# Engineering a nanobody against a SnoaL-like protein

The target is a SnoaL-like domain-containing protein from Micromonosporaceae.

Target sequence: MSGTAEVVAFYAQSWINCDPGAVRRVIAGDAEIEWNLDQAVDDEELVQTLQRIAAFADSVTIVSTTCAGDRASLVYDCEAPFGTARMAEFVTVADGAVSEIRQVYDVVALRRYFPGLLDED

Starting nanobody, numbered sequentially along the chain: EVQLVESGGGVVQPGGSLRLSCAASGFTFSDHIMYWYRQAAGIERELIASILTSSHAFYVDSVKGRFTISRDNSENTMYLQMNSLRAEDTGLYYCASMNSYETTIRRGNFGYWGQGTLVTVSS

Predicted structure:
């Protein structure tokens, strides 16, 4: 497993495990984080949102991870009691830490299957 | 049977040092990300350090520069060298592991955990 792939796997497993301490450690202090529609957020907002997804979901599966150089893309299926919401993240790794995250997610599925998640933005 | 067994805890004065060990069995150690957590009385367990299969390490700010996590894959053992200990480092120290290739994580199933080793920093 490449260094980039391992850092990205640690990042993904950490938030899926509801381990905010691990997530904060793998994300660089000056990381650039964007939500679905250009909404820049800080690492605490990211951690809190991911915690809410992971805590409500029955399981999360990393459907695919693709790495090219210092960049990676991940696709997740977040299984909730009444349906699954798919999310993607585009991640850059620098100096063994995540330096950039851009998220894309299925707004309809998240609103339908993860109650209250998007209404609190 | 998976086992994680911590050792090396004890009583030490502020400014002192301890070295913790976590001996692992029942899984392919070199495929696992390894973790040290600690728990002070009345507080939730907190991550303090982790080490990837590549030996790349992460630390919380409160221990960075004082603690060093390491692993010896030939001995299936992880270590935590703790220097410049402070009273706030007192707590029960747990090792934990997760397979680095794990892709599906179900709620309530967070890898493997040890039983903990107690560290007390007092005069």
């Amino acid at each position: 497993m490449s260094g980039t792939a391992e850092v990205v796997a640690f990042y993904a497993q950490s938030w899926i495990n509801c381990d905010p301490g691990a997530v904060r450690r793998v994300i660089a202090g000056d990381a650039e984080i964007e939500w679905n529609l250009d909404q820049a957020v800080d690492d605490e907002e990211l951690v809190q949102t991911l915690q809410r997804i992971a805590a409500f979901a029955d399981s999360v599966t990393i459907v695919s991870t693709t790495c090219a150089g210092d960049r990676a893309s991940l696709v997740y299926d977040c299984e909730a009691p009444f349906g699954t919401a798919r999310m993607a993240e585009f991640v850059t790794v620098a100096d063994g830490a995540v330096s950039e995250i851009r998220q894309v997610y299925d707004v309809v599925a998240l609103r339908r299957y993860f109650p209250g998640l998007l209404d609190e933005d | 049977e998976v086992q994680l067994v911590e050792s090396g805890g004890g009583v030490v004065q502020p400014g002192g040092s301890l070295r913790l060990s976590c001996a692992a069995s029942g899984f392919t150690f070199s495929d696992h990300i390894m973790y040290w957590y600690r728990q002070a009385a009345g507080i939730e367990r907190e991550l303090i350090a982790s080490i990837l299969t590549s030996s790349h390490a992460f630390y919380v700010d409160s221990v960075k520069g004082r603690f060093t996590i390491s692993r010896d894959n030939s001995e299936n053992t992880m270590y935590l060298q703790m220097n410049s200990l402070r009273a706030e480092d007192t707590g029960l120290y747990y090792c934990a592991s997760m397979n680095s290739y794990e892709t599906t994580i179900r709620r309530g199933n967070f890898g493997y955990w040890g039983q903990g080793t107690l560290v007390t920093v007092s005069s």

All structures and binding effects described here are computed and would need to be confirmed by experiment.

## CDR2 and CDR3 against the target's helices and strand

Trial 1 puts methionine in place of Tyr101 and leucine in place of Glu102, both in the nanobody's CDR3. The tyrosine rests against target Met1, and the glutamate's backbone hydrogen-bonds to target Gln13. The modelled interface deteriorates sharply, so the starting design remains the baseline. No reliable bound arrangement emerges, possibly because the pair changes the loop's shape.

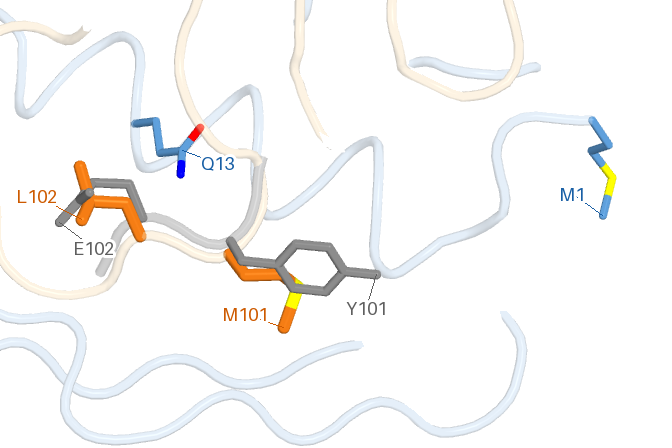
Methionine in place of Tyr101 and leucine in place of Glu102, with target Met1 and Gln13; old side chains are gray, new ones orange and target residues blue. Here and below, any dashes link polar atoms that lie close in one sampled model; the description keeps to bonds found in a majority of the models.

Trial 2 places leucine at both Phe58 in CDR2 and Met98 in CDR3. Phe58 lies against target Phe10, Arg25 and Val26, while Met98 touches target Gln13 and Asn17. The variant scores far below the baseline and cannot be placed with confidence. Leucine is hydrophobic too, but may lack the ring's breadth or methionine's reach.

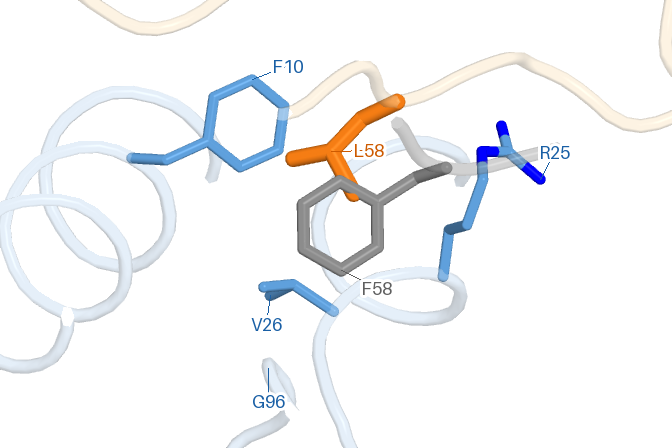
Leucine in place of Phe58, with target Phe10, Arg25, Val26 and Gly96.

Trial 3 tests asparagine in place of Leu52 in CDR2 and leucine in place of Arg107 in CDR3. Leu52 contacts target Glu6 and Phe10. Arg107 hydrogen-bonds to the target backbone at Phe56, Ala57 and Asp58, and forms a salt bridge with that aspartate. The pair is expected to reduce affinity greatly. Its binding geometry is uncertain, plausibly because a nonpolar contact turns polar while a charged one turns nonpolar.

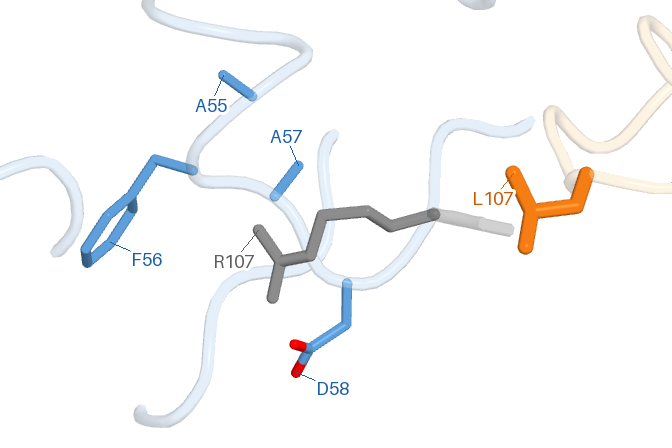
Leucine in place of Arg107, overlaid on the baseline pose, with target Ala55 through Asp58.

Trial 4 introduces glutamate in place of Ser50 and lysine in place of Leu52, two CDR2 residues that touch target Phe10. The modelled interaction gets much weaker, with no dependable pose. Burying charges beside an aromatic ring probably costs too much, since they must shed water.

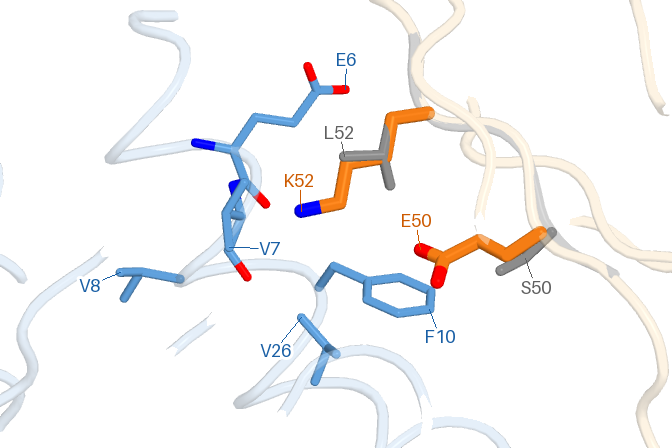
Glutamate in place of Ser50 and lysine in place of Leu52, overlaid on the baseline pose, with target Glu6, Val7 and Phe10.

Trial 5 has leucine in place of Thr103 and tryptophan in place of Arg107. The original residues pair backbone to backbone with a target strand, at Ile62 and Asp58 respectively. By the score, the variant is far inferior, and its placement is unresolved. Tryptophan cannot reproduce arginine's salt bridge, which may contribute.

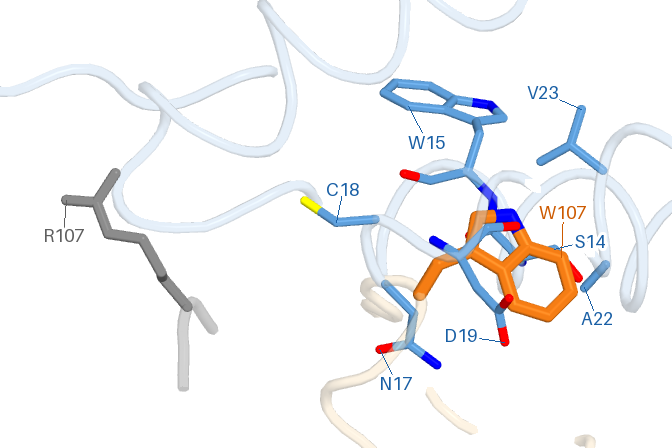
Tryptophan in place of Arg107, overlaid on the baseline pose, with target residues including Trp15, Asn17 and Asp19.

## Around target Gly96 and the first helix

Trial 6 puts arginine in place of His56 in CDR2 and isoleucine in place of Ser100 in CDR3. His56 hydrogen-bonds to the backbone of target Gly96, and Ser100 bonds through its own backbone to target Gln13. The modelled interface improves greatly, and this design becomes the baseline. Arg56 rests against Gly96, while Ile100 keeps the backbone bond and adds contacts with target Met1, Glu6 and Ala9. The extra nonpolar packing is a plausible cause, although neither substitution is tested alone.

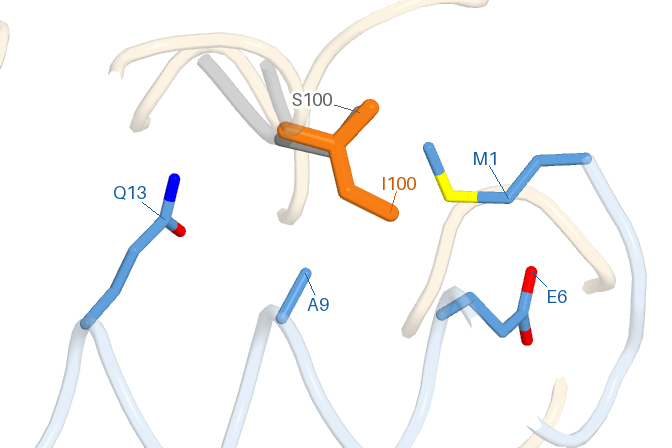
Isoleucine in place of Ser100, with target Met1, Glu6, Ala9 and Gln13.

Trial 7 combines serine in place of Tyr35, a CDR1 residue touching target Phe10, with methionine in place of Thr103, the backbone partner of target Ile62. The result scores far below the baseline. Met103 keeps the pairing and adds packing on Ile62, and binder Arg56 gains hydrogen bonds to the backbone of target Asp95 and Gly96. Ser35, however, makes no lasting contact, suggesting that lost aromatic packing outweighs these gains.

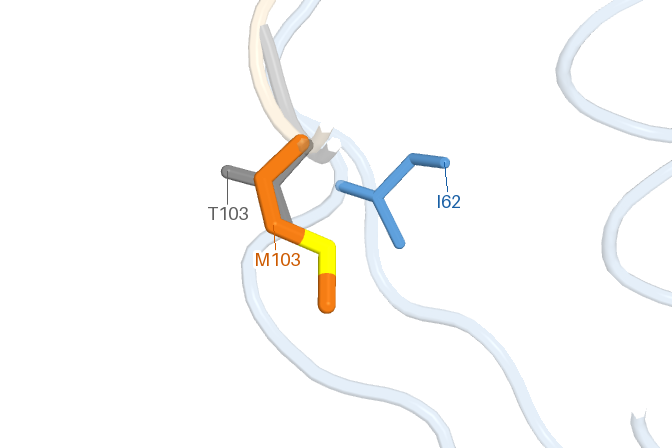
Methionine in place of Thr103, with target Ile62.

Trial 8 tests proline in place of Arg56, which touches target Gly96, and valine in place of Thr103, opposite target Ile62. A large reduction in affinity is expected. Val103 preserves the strand pairing, but Pro56 has no stable contact. Among other shifts, binder Ser54 loses its backbone bond to target Glu6, so proline may be distorting CDR2.

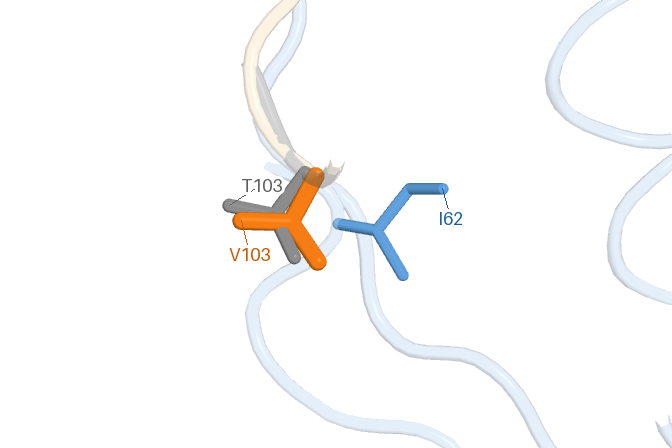
Valine in place of Thr103, with target Ile62.

Trial 9 brings tyrosine in place of Phe58 and serine in place of Asn99 in CDR3. The phenylalanine contacts target Phe10, Arg25 and Val26, and the asparagine's backbone bonds to target Gln13. The modelled interaction gets stronger, and both substitutions are carried forward. Each retains those contacts, and Tyr58 adds a hydrogen bond to the backbone of target Gly96. Its hydroxyl may explain the gain, though serine could contribute. The gain comes despite binder Ile100 losing its contacts with target Glu6, Ala9 and Gln13.

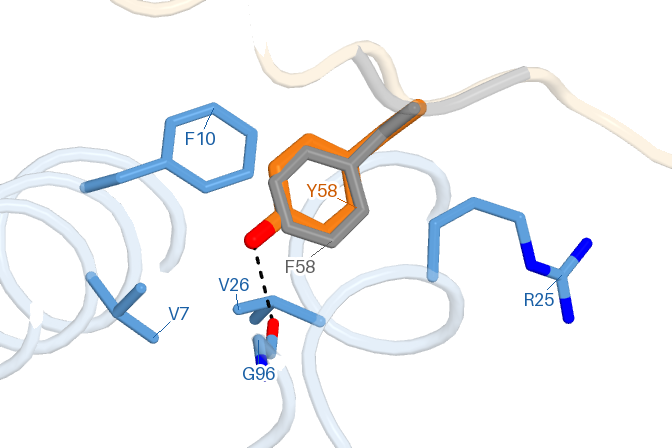
Tyrosine in place of Phe58, with target Phe10, Arg25, Val26 and Gly96.

Trial 10 uses serine in place of Arg56 and isoleucine in place of Arg106 in CDR3. These arginines lie against target Gly96 and Ser59 respectively. The design is inferior by the score. Ser56 loses steady contact, Ile106 only grazes target Asp58 and Ser59, and binder Ser54 loses a hydrogen bond to target Glu6. The replacements may simply be too short.

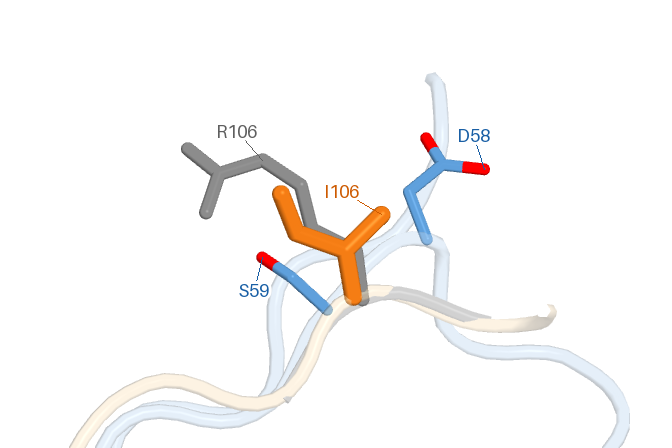
Isoleucine in place of Arg106, with target Asp58 and Ser59.

## CDR3 beside target Gln13

Trial 11 puts tryptophan in place of Ile100, which touches target Met1, and methionine in place of Ile105, which contacts target Gln13 and Ile16 and pairs with the backbone of target Val60. The score is essentially unchanged, so the baseline stays. Trp100 reaches target Ala5 and Glu6 and restores the backbone bond to Gln13, while Met105 adds target Ile62. Losses may offset these gains: binder Tyr101 leaves Met1, and binder Ser54 gives up a hydrogen bond to Glu6.

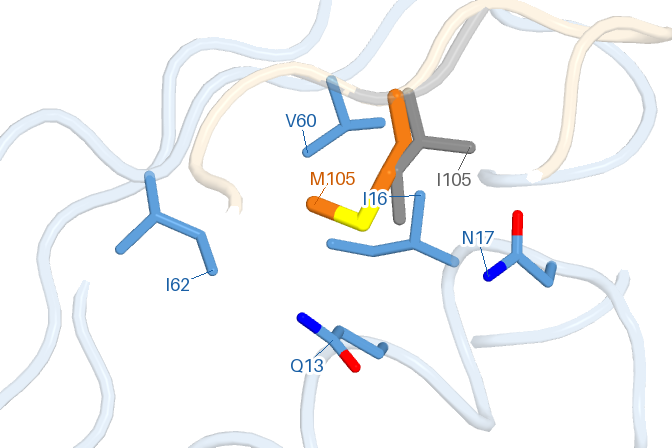
Methionine in place of Ile105, with target Gln13, Ile16, Val60 and Ile62.

Trial 12 examines proline in place of Met98 and asparagine in place of Ser99, both at positions contacting target Gln13. The modelled interface deteriorates severely, leaving no trustworthy pose. Earlier baselines accommodate Asn99, so suspicion falls on proline, whose ring restricts the backbone near the base of CDR3.

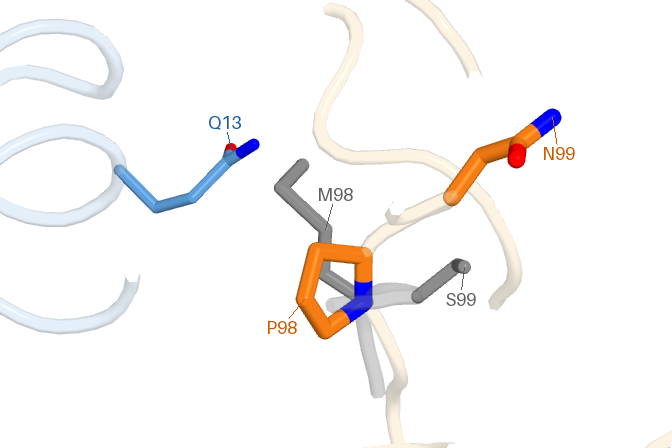
Proline in place of Met98 and asparagine in place of Ser99, with target Gln13.

## Target Glu6, Phe10 and the strand edge

Trial 13 introduces arginine in place of Ser50, beside target Phe10, and lysine in place of Arg106, beside target Ser59. The variant scores far below the baseline, and its contacts cannot be assigned. Lysine is a conservative replacement, so the likelier problem is a bulky charge crowding Phe10.

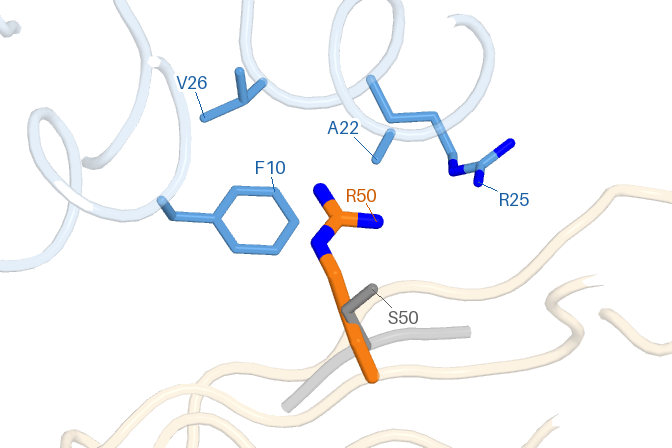
Arginine in place of Ser50, with target Phe10, Ala22, Arg25 and Val26.

Trial 14 tests proline in place of Thr53 in CDR2 and glutamate in place of Asn109 in CDR3. Thr53 touches target Glu6 and hydrogen-bonds to it through both backbone and side chain, whereas Asn109 has no stable target contact. The pair is expected to enhance affinity and joins the baseline. Pro53 still touches Glu6 but loses both bonds, and Glu109 merely brushes target Asn17. These contacts do not explain the gain, although proline might stiffen the loop in a useful shape.

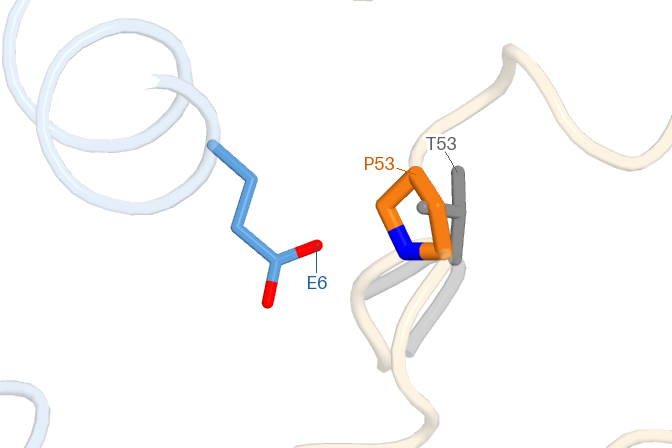
Proline in place of Thr53, with target Glu6.

Trial 15 has leucine in place of Ser99, whose backbone bonds to target Gln13, and proline in place of Thr104, which hydrogen-bonds to target Thr61. The modelled interaction becomes far weaker, with no convincing bound arrangement. Proline lacks threonine's hydroxyl and may disrupt the neighbouring strand pairing, but leucine's part cannot be separated.

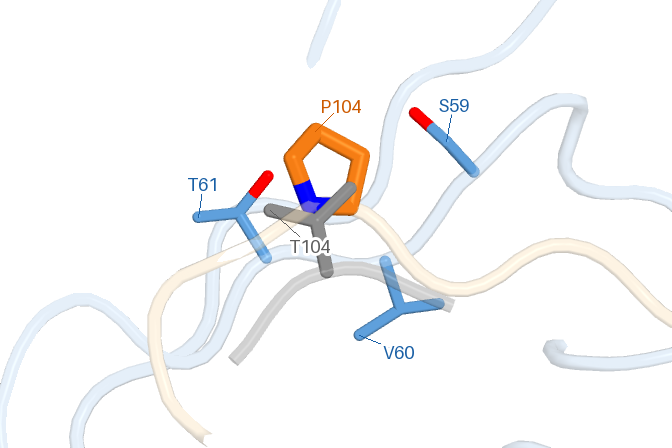
Proline in place of Thr104, with target Ser59, Val60 and Thr61.

Trial 16 puts tyrosine in place of Leu52, which contacts target Glu6, Val7 and Phe10, and leucine in place of Arg107, which engages target Ala55 through Asp58. The design is far inferior by the score, and its pose is uncertain. Tyrosine may crowd the helix, while leucine removes the salt bridge. All variants lacking Arg107 fare badly, though each carries a second substitution.

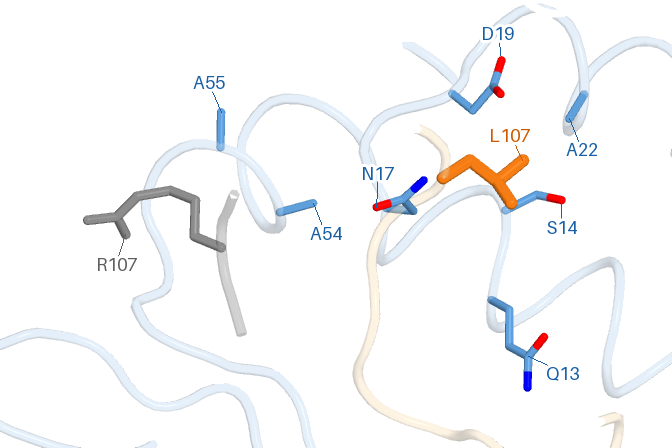
Leucine in place of Arg107, overlaid on the baseline pose, with target residues including Asn17, Ala54 and Ala55.

## The interface as a whole

The best design comes from trial 14. It carries Pro53, Arg56, Tyr58, Ser99, Ile100 and Glu109, scores far above the starting nanobody and has a confidently predicted interface.

Final sequence: EVQLVESGGGVVQPGGSLRLSCAASGFTFSDHIMYWYRQAAGIERELIASILPSSRAYYVDSVKGRFTISRDNSENTMYLQMNSLRAEDTGLYYCASMSIYETTIRRGEFGYWGQGTLVTVSS

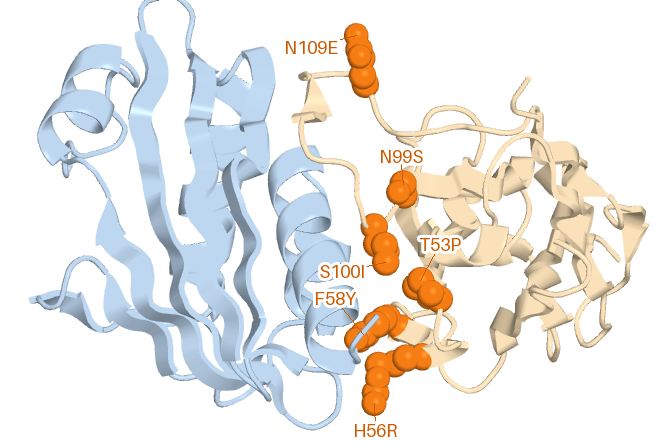
The final complex, with the target pale blue, the binder pale orange and side chains that differ from the start as orange spheres.

The predictions favor a binder that surrounds target Phe10 with uncharged side chains: aromatic at positions 35 and 58, aliphatic at 33 and 52, and small at 50. Tyrosine at 58 also reaches the backbone of target Gly96. Along the target strand, they favor backbone pairing through binder residues 103, 105 and 107, with threonine at 104, arginine at 106 and Arg107 facing target Asp58. Binder Met98 and a hydrophobic residue at 105 cover target Gln13, while arginine at 56 and a sizeable hydrophobic residue at 100 appear useful together.

With the caution that every substitution is tested in a pair, the predictions argue against charges at binder positions 50 and 52, smaller side chains at 35 and 58, and removal of Arg107. Proline depends on its position: it accompanies a predicted gain at 53, but large losses at 56, 98 and 104.